# Reshaping a nanobody against a crystallin-like protein

A phenylalanine in a loop near the target's C-terminus lay at the heart of this site, met by side chains from every CDR of the nanobody. The target was a beta/gamma crystallin 'Greek key' domain-containing protein from Aspergillus. All structures and binding effects were computed, not measured.

Target sequence: MRLALSFAASALLVTLTAAAPQAQPAPKVTIYNKGEYKGEQVTFAAKGECKSIAPRIESISIPGKSDVWCQVFNNRECQGEGGRVIVDSVAQFSVEEVYPAVICNVFRD

Starting nanobody: QVQLVESGGGLVQAEGSLRLSCLVSGDTFSLSVVGWYRQAPGKQREFVARIYTDGKTKYADSVRGRFTISKDNSKKTLYLQMGSLQPEDTAVYYCRLFWFPLYWGQGTQVTVSS

Predicted starting complex, target first:
Amino acid sequence: MRLALSFAASALLVTLTAAAPQAQPAPKVTIYNKGEYKGEQVTFAAKGECKSIAPRIESISIPGKSDVWCQVFNNRECQGEGGRVIVDSVAQFSVEEVYPAVICNVFRD
Amino acid sequence: QVQLVESGGGLVQAEGSLRLSCLVSGDTFSLSVVGWYRQAPGKQREFVARIYTDGKTKYADSVRGRFTISKDNSKKTLYLQMGSLQPEDTAVYYCRLFWFPLYWGQGTQVTVSS
């Protein structure tokens, strides 16, 4: 009678429990007070914090394929109902789009 | 206040089809990204699909080719057409609106029997 038949499979399954920790730094977003990514800028991690620039955001750079989403606000404090959600860079907000502030986060997949 | 109401879940046989709906109250629907997540018993909630404001879509690999996400802005409704259903698709399906603060629906149960 041989006892050796089941040991190898069990040992291999035990080794599969060693999952590597994930290092996932939040992507960086940059807002600009001039169009075409010019003028003063503020760079921040997409961690759900209110960020602002005076007098308003005219362009925003979101890294490609970063899974970032941002919501713009018509006040510097990100209070009340926000405006549209953006997921790609905007080279120029229109003259009517007066958004001094933004909150950005990542999609959880 | 934003409310999300899922419907269309139920019991279906393997290889069958089901269509989920999510009605979103308020005027935020067309301005946001919306999607579907699911949670099977004993598992973490996982991404299924989302649709962006410009109509582009993203799918989890496990559902690509079988599920189709869509929306109707005039009806403020998000859809998930699920085809070729398998027992592994059994879960509570949640609608999600990407908006500050983040919103989830209450979920709808999908059960796929063999």

Numbering ran sequentially along each chain, without an antibody scheme. That phenylalanine, target F107, was surrounded by binder V33, R50, Y52 and F98. On one side, binder R50 and K58 paired with the target's acidic D67 and D109. On the other, CDR3 covered the strands carrying target W69, Q71, V85 and I103. Each mutant was built from, and compared with, the working design, meaning the best one so far.

## 1. W99->L and F100->M

These CDR3 replacements were predicted to make a looser binder than the starting design. W99 had rested against target Q71, G82 and V85, whereas the smaller leucine only brushed the surface. M100 kept the backbone hydrogen bond to target Q71 and the contact with I103, so losing the broad tryptophan ring seemed the likelier cause.

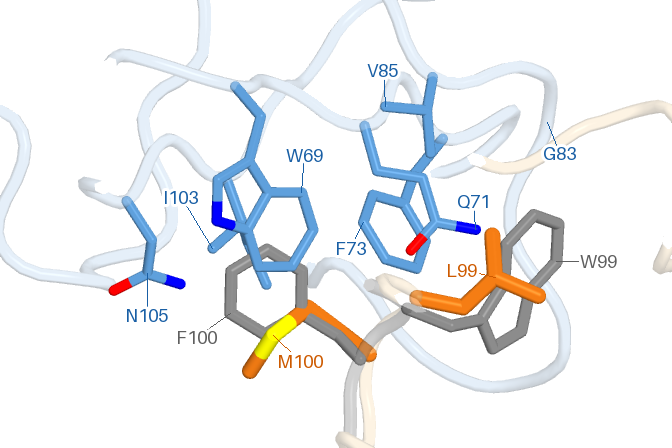
W99->L and F100->M near target W69, Q71, V85 and I103, with old side chains gray, new ones orange and target residues blue. Here and below, any dashes link polar atoms that lie close in one sampled model; the text follows the consensus of the predictions, so the two can differ.

## 2. L31->Q and R50->I

With this pair, the modelled complex seemed more loosely bound. In CDR2, isoleucine still touched target F107 but could not replace the arginine's salt bridges to D67 and D109. In CDR1, Q31 only grazed target R84 and V85, where leucine had provided packing and a backbone hydrogen bond.

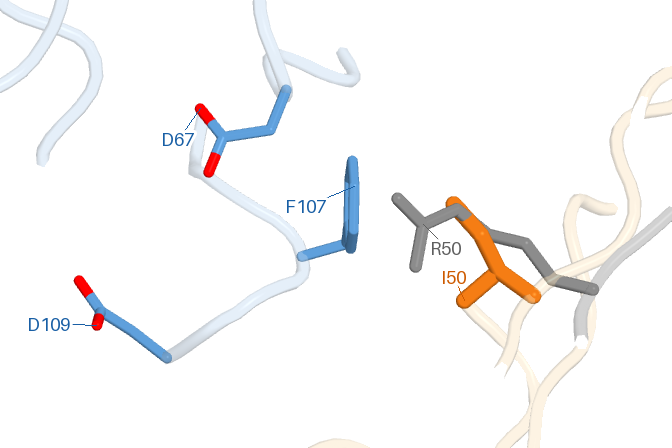
R50->I beside target D67, F107 and D109.

## 3. F98->W and F100->P

Interaction with the target was predicted to be strongly disfavoured. Neither new residue could be placed reliably. F98 had lain against target W69 and F107, where a larger ring may not have fitted, and proline may have distorted the CDR3 backbone that bonded to target Q71.

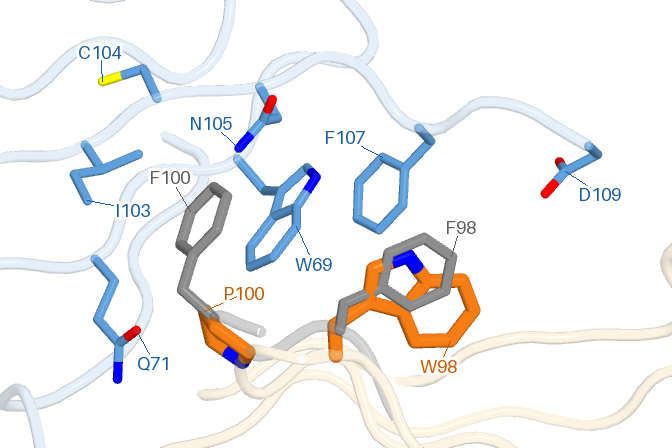
F98->W and F100->P with target W69, Q71, I103 and F107.

## 4. V33->L and R50->D

Computed binding was far weaker than that of the working design, and the mutant's position on the target was uncertain. Aspartate would have put negative charge beside target D67 and D109, plausibly turning attraction into repulsion. Any effect of enlarging CDR1's V33 against target F107 could not be separated out.

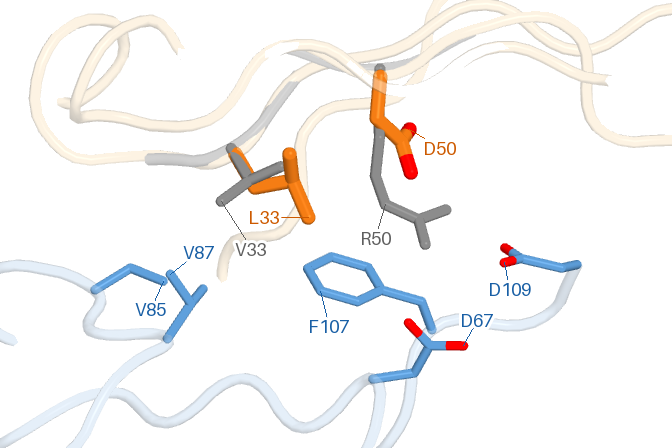
V33->L and R50->D, laid onto the earlier design's pose, near target D67, F107 and D109.

## 5. T28->V and S32->A

Predicted affinity improved, and this mutant became the working design. Each replacement removed a hydroxyl from CDR1. Before and after, position 28 only skimmed target E81, and position 32 target V85. Binder W99 gained contact with target G83, perhaps through a small shift of the loops, but the direct contacts did not explain the gain.

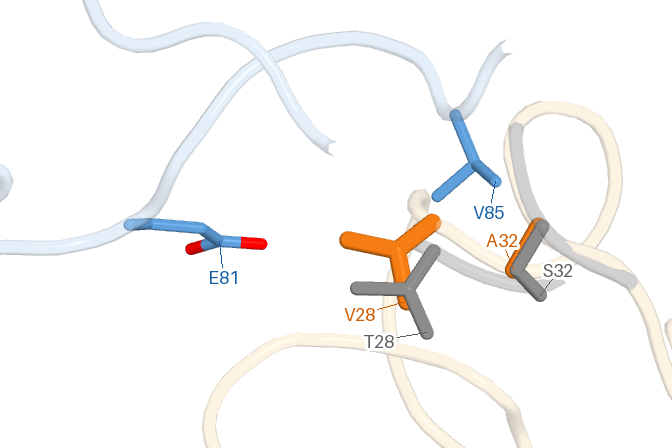
T28->V and S32->A beside target E81 and V85.

## 6. R50->K and W99->F

These replacements were expected to impair binding. Lysine kept the positive charge and the contact with target F107, yet lost the salt bridges to D67 and D109. F99 reached target Q71 and E81 but no longer G82, G83 or V85. Even chemically conservative replacements had shed contacts.

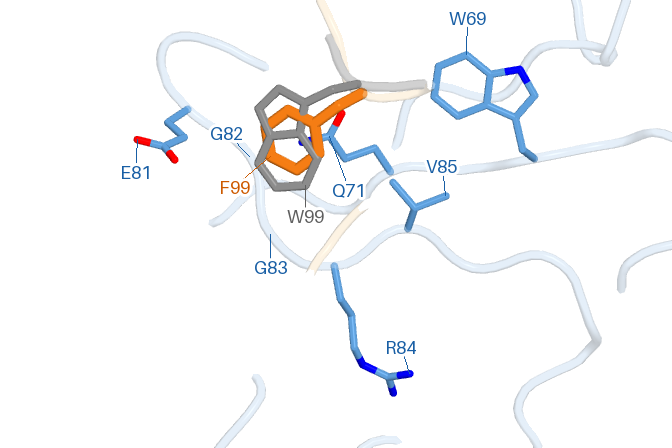
W99->F with target Q71, E81, G82, G83 and V85.

## 7. V34->L and F98->E

The prediction was a much looser binder. E98 stayed against target F107 but lost W69, and a carboxylate probably paid a high price for giving up water among aromatic rings. Position 34 in CDR1 made no lasting target contact in either form, although it could have affected the nanobody's own fold.

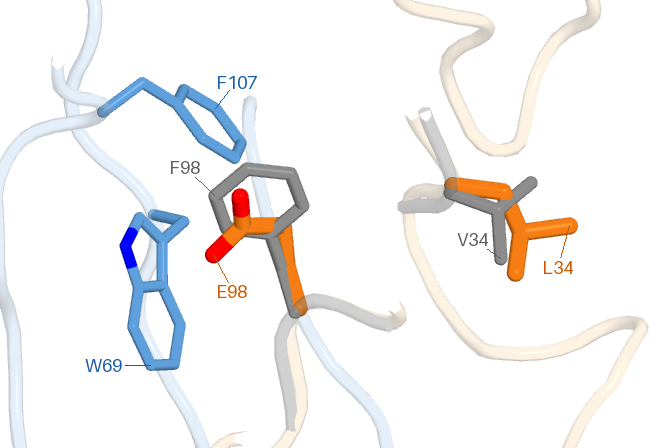
V34->L and F98->E near target W69 and F107, with the old binder laid onto the new pose.

## 8. L31->N and Y52->R

The complex seemed more loosely bound in the model. N31 preserved leucine's contacts. In CDR2, R52 kept target V87 and gained a salt bridge to D88, but gave up the tyrosine's contact with F107, while binder W99 lost target G82. The new charge pair apparently did not repay the lost packing.

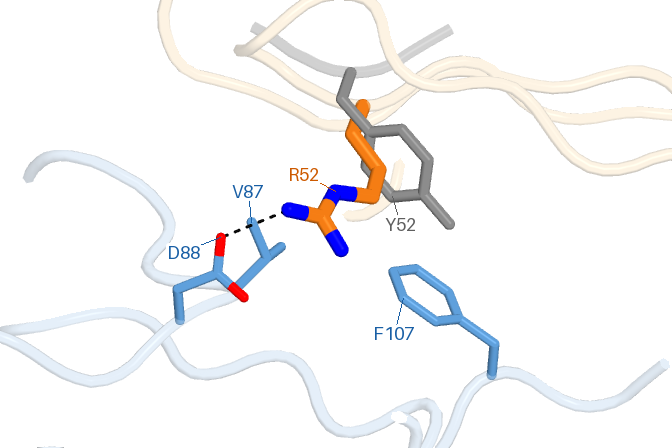
Y52->R among target V87, D88 and F107.

## 9. F98->L and F100->Y

Under these replacements, the computed interaction was heavily disfavoured, and no dependable arrangement of the complex emerged. Leucine removed the ring that had met target W69 and F107, while tyrosine added a hydroxyl where F100 had touched target F73 and I103. Either could have contributed.

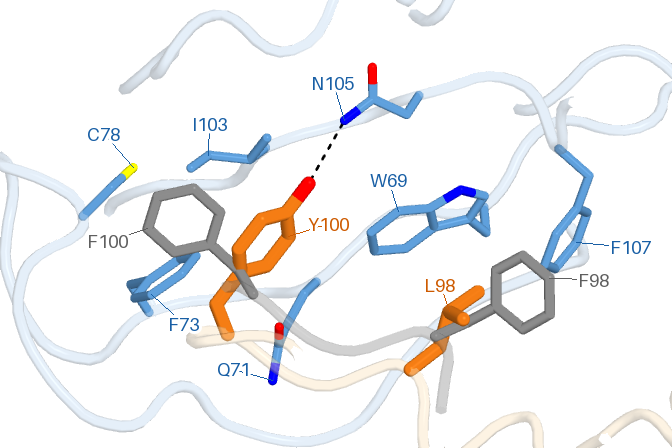
F98->L and F100->Y with target W69, F73, I103 and F107.

## 10. L31->E and F100->L

Predicted binding was weaker than that of the working design. E31 retained leucine's contacts but formed no salt bridge with the adjacent target R84. L100 kept the backbone bond to target Q71 and touched W69, F73 and I103. Binder W99 lost target G82 while gaining R84 and a hydrogen bond to E81. These contacts offered no clear explanation.

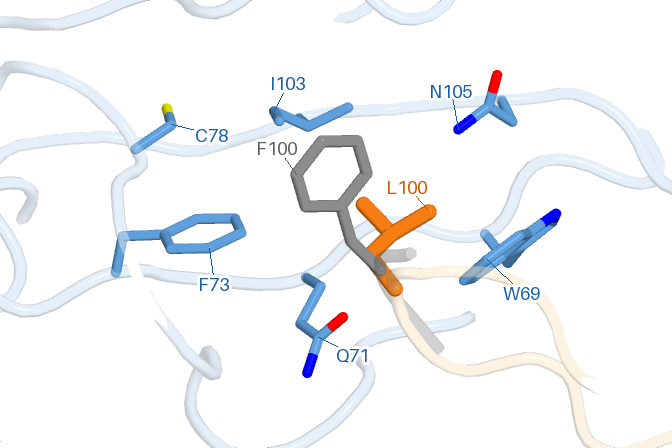
F100->L near target W69, Q71, F73 and I103.

## 11. L31->Y and Y52->F

Modelled affinity worsened. Y31 still lay against target R84 and bonded to the V85 backbone, and F52 still met target V87 and F107 without its hydroxyl. Apart from binder W99 slipping from target G82, little in the contacts accounted for the decline.

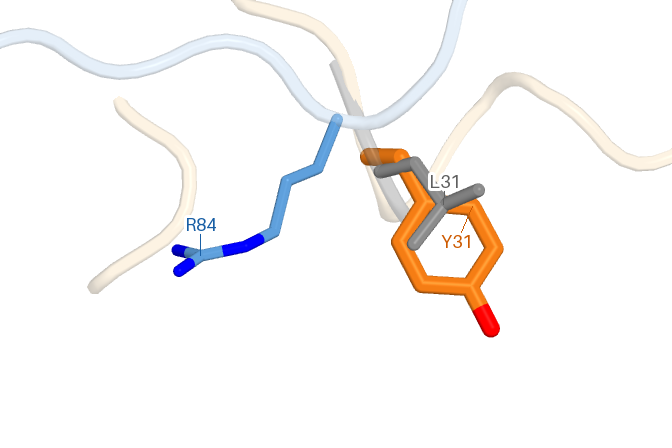
L31->Y beside target R84.

## 12. K56->R and K58->H

These CDR2 replacements enhanced predicted binding and were carried into the working design. K56 had lacked a steady partner, whereas R56 formed a salt bridge with target D88. H58 surrendered the lysine's bridges to target D67 and D109, only grazing the latter. The trade may have paid because binder R50 already served those aspartates, while R56 engaged a fresh one.

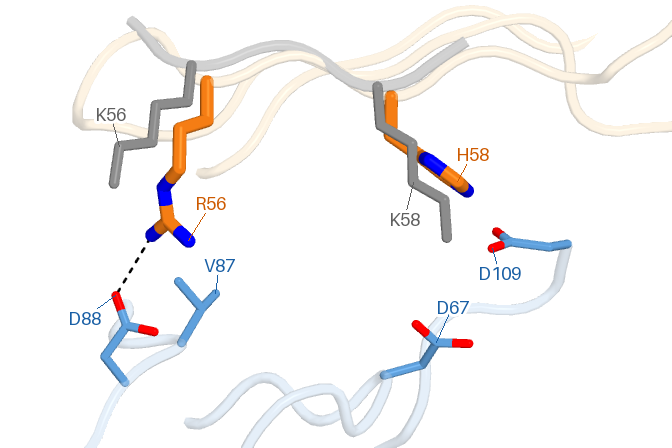
K56->R and K58->H with target D67, D88 and D109.

## 13. R50->F and W99->Y

This pair was predicted to loosen binding greatly. F50 touched target F107 but had no charge to offer D67 and D109. Y99 hydrogen-bonded to the backbone of target G82 yet lost G83 and V85, and binder L31 came away from target R84. Aromatic character alone seemed insufficient at these positions.

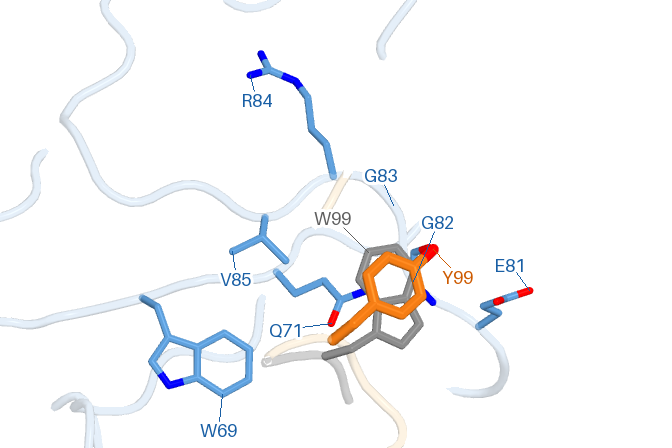
W99->Y near target Q71, E81, G82, G83 and V85.

## 14. V28->T and F100->D

The modelled complex seemed far more loosely bound. The restored threonine skimmed target E81, as valine had. D100 kept the backbone bond to target Q71 and contact with F73 but lost I103, and its charge may have suited that nonpolar patch poorly. Farther away, framework Y37 lost its hydrogen bond to the target R108 backbone.

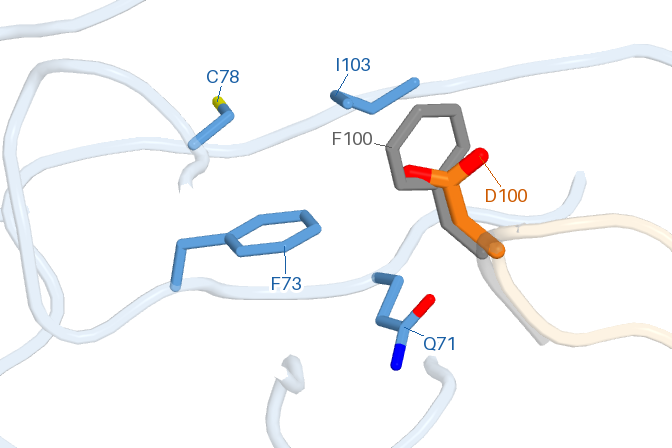
F100->D with target Q71, F73 and I103.

## 15. L31->I and F98->L

Interaction was expected to be strongly disfavoured, and the mutant could not be positioned with confidence. As in mutant 9, the ring facing target W69 and F107 was gone. That shared loss cast suspicion on F98->L, although branching close to the backbone at I31 might also have disturbed CDR1.

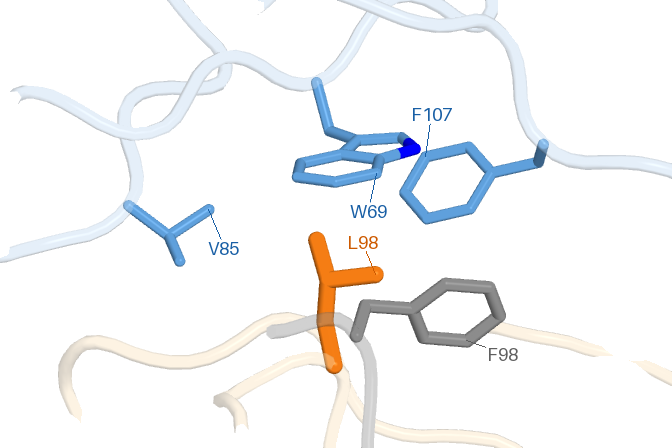
F98->L near target W69, V85 and F107.

## 16. L31->F and R50->K

Computed binding fell far below that of the working design. F31 maintained leucine's contacts, though binder W99 lost target G82. K50 bridged to target D67 this time, but not to D109. Arginine's broad guanidinium group probably spanned those aspartates better than lysine's compact amine.

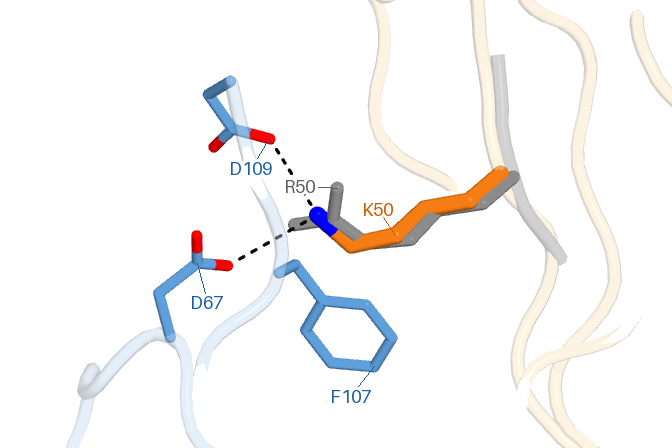
R50->K with target D67, F107 and D109.

## 17. V33->R and R56->D

Predicted affinity worsened sharply. With no trustworthy model of the complex, the reasons remained tentative. Arginine may have crowded the space that the small valine had filled beside target F107, and D56 reversed the charge that had paired with target D88.

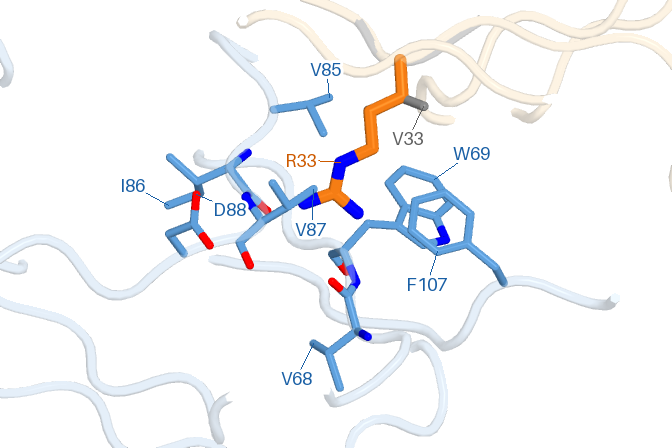
V33->R, laid onto the earlier design's pose, near target W69, V85, V87 and F107.

## 18. F100->N and L102->G

These CDR3 replacements enhanced computed binding, and both entered the working design. N100 kept the backbone bond to target Q71 and the contact with I103, and added a further hydrogen bond to Q71 while letting go of F73. G102 gave up leucine's contact with target W69. The neutral amide plausibly suited the target's glutamine, and glycine may have relaxed the loop, but neither was tested alone.

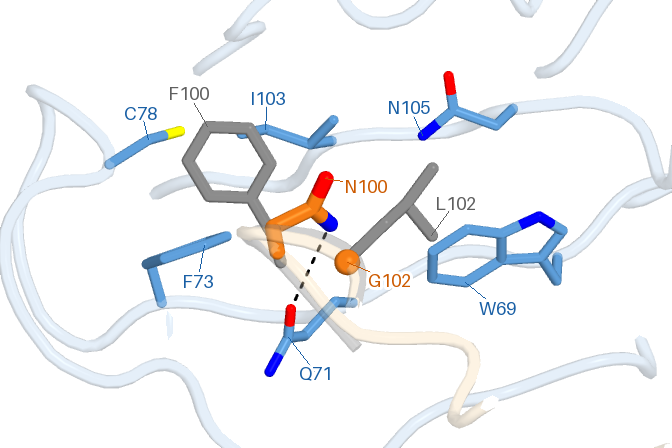
F100->N and L102->G with target W69, Q71, F73 and I103.

## 19. R50->W and F98->L

The result was predicted to be a far looser binder. W50 lay against target F107 without the arginine's salt bridges to D67 and D109. L98 still reached target W69 and F107, though perhaps less snugly than a flat ring. A new hydrogen bond from binder W99 to target E81 apparently did not compensate.

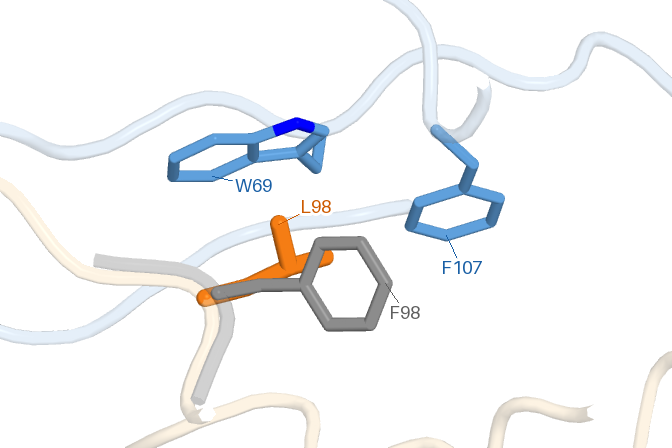
F98->L beside target W69 and F107.

## The final design

Mutant 18 was the best overall, combining T28->V, S32->A, K56->R, K58->H, F100->N and L102->G. Its predicted binding was far better than that of the starting nanobody, and its interface was modelled with confidence.

Final sequence: QVQLVESGGGLVQAEGSLRLSCLVSGDVFSLAVVGWYRQAPGKQREFVARIYTDGRTHYADSVRGRFTISKDNSKKTLYLQMGSLQPEDTAVYYCRLFWNPGYWGQGTQVTVSS

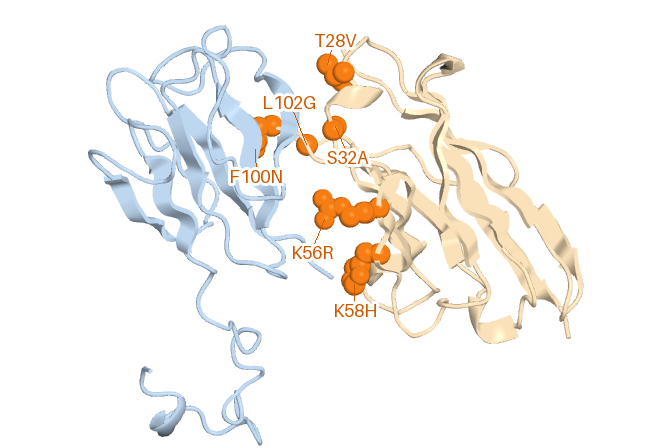
The whole final complex, with the target pale blue, the binder pale orange and side chains that differ from the start as orange spheres.

## What this target wanted from a binder

Because replacements always came in pairs, preferences at single positions remained inferences. The predictions favoured a largely aromatic centre: F98 against target W69 and F107, the broad W99 across target Q71, G82, G83 and V85, and Y52 with the small V33 around target F107. Binder L31 supplied a backbone bond to target V85, and no mutant that replaced it came out ahead.

Along the acidic loops, the predictions favoured arginine at binder position 50, for target D67 and D109, and at 56, for target D88. Lysine at 58 was dispensable when R56 arrived. Position 100 did not require a ring: asparagine bonded to target Q71 did best, alongside glycine at 102. At the edge of CDR1, V28 and A32 were preferred as a pair.

The changes to avoid, according to the predictions, were replacing binder R50 or F98, even conservatively, shrinking W99, enlarging V33, and placing acidic side chains against the target's aspartates or its aromatic patch.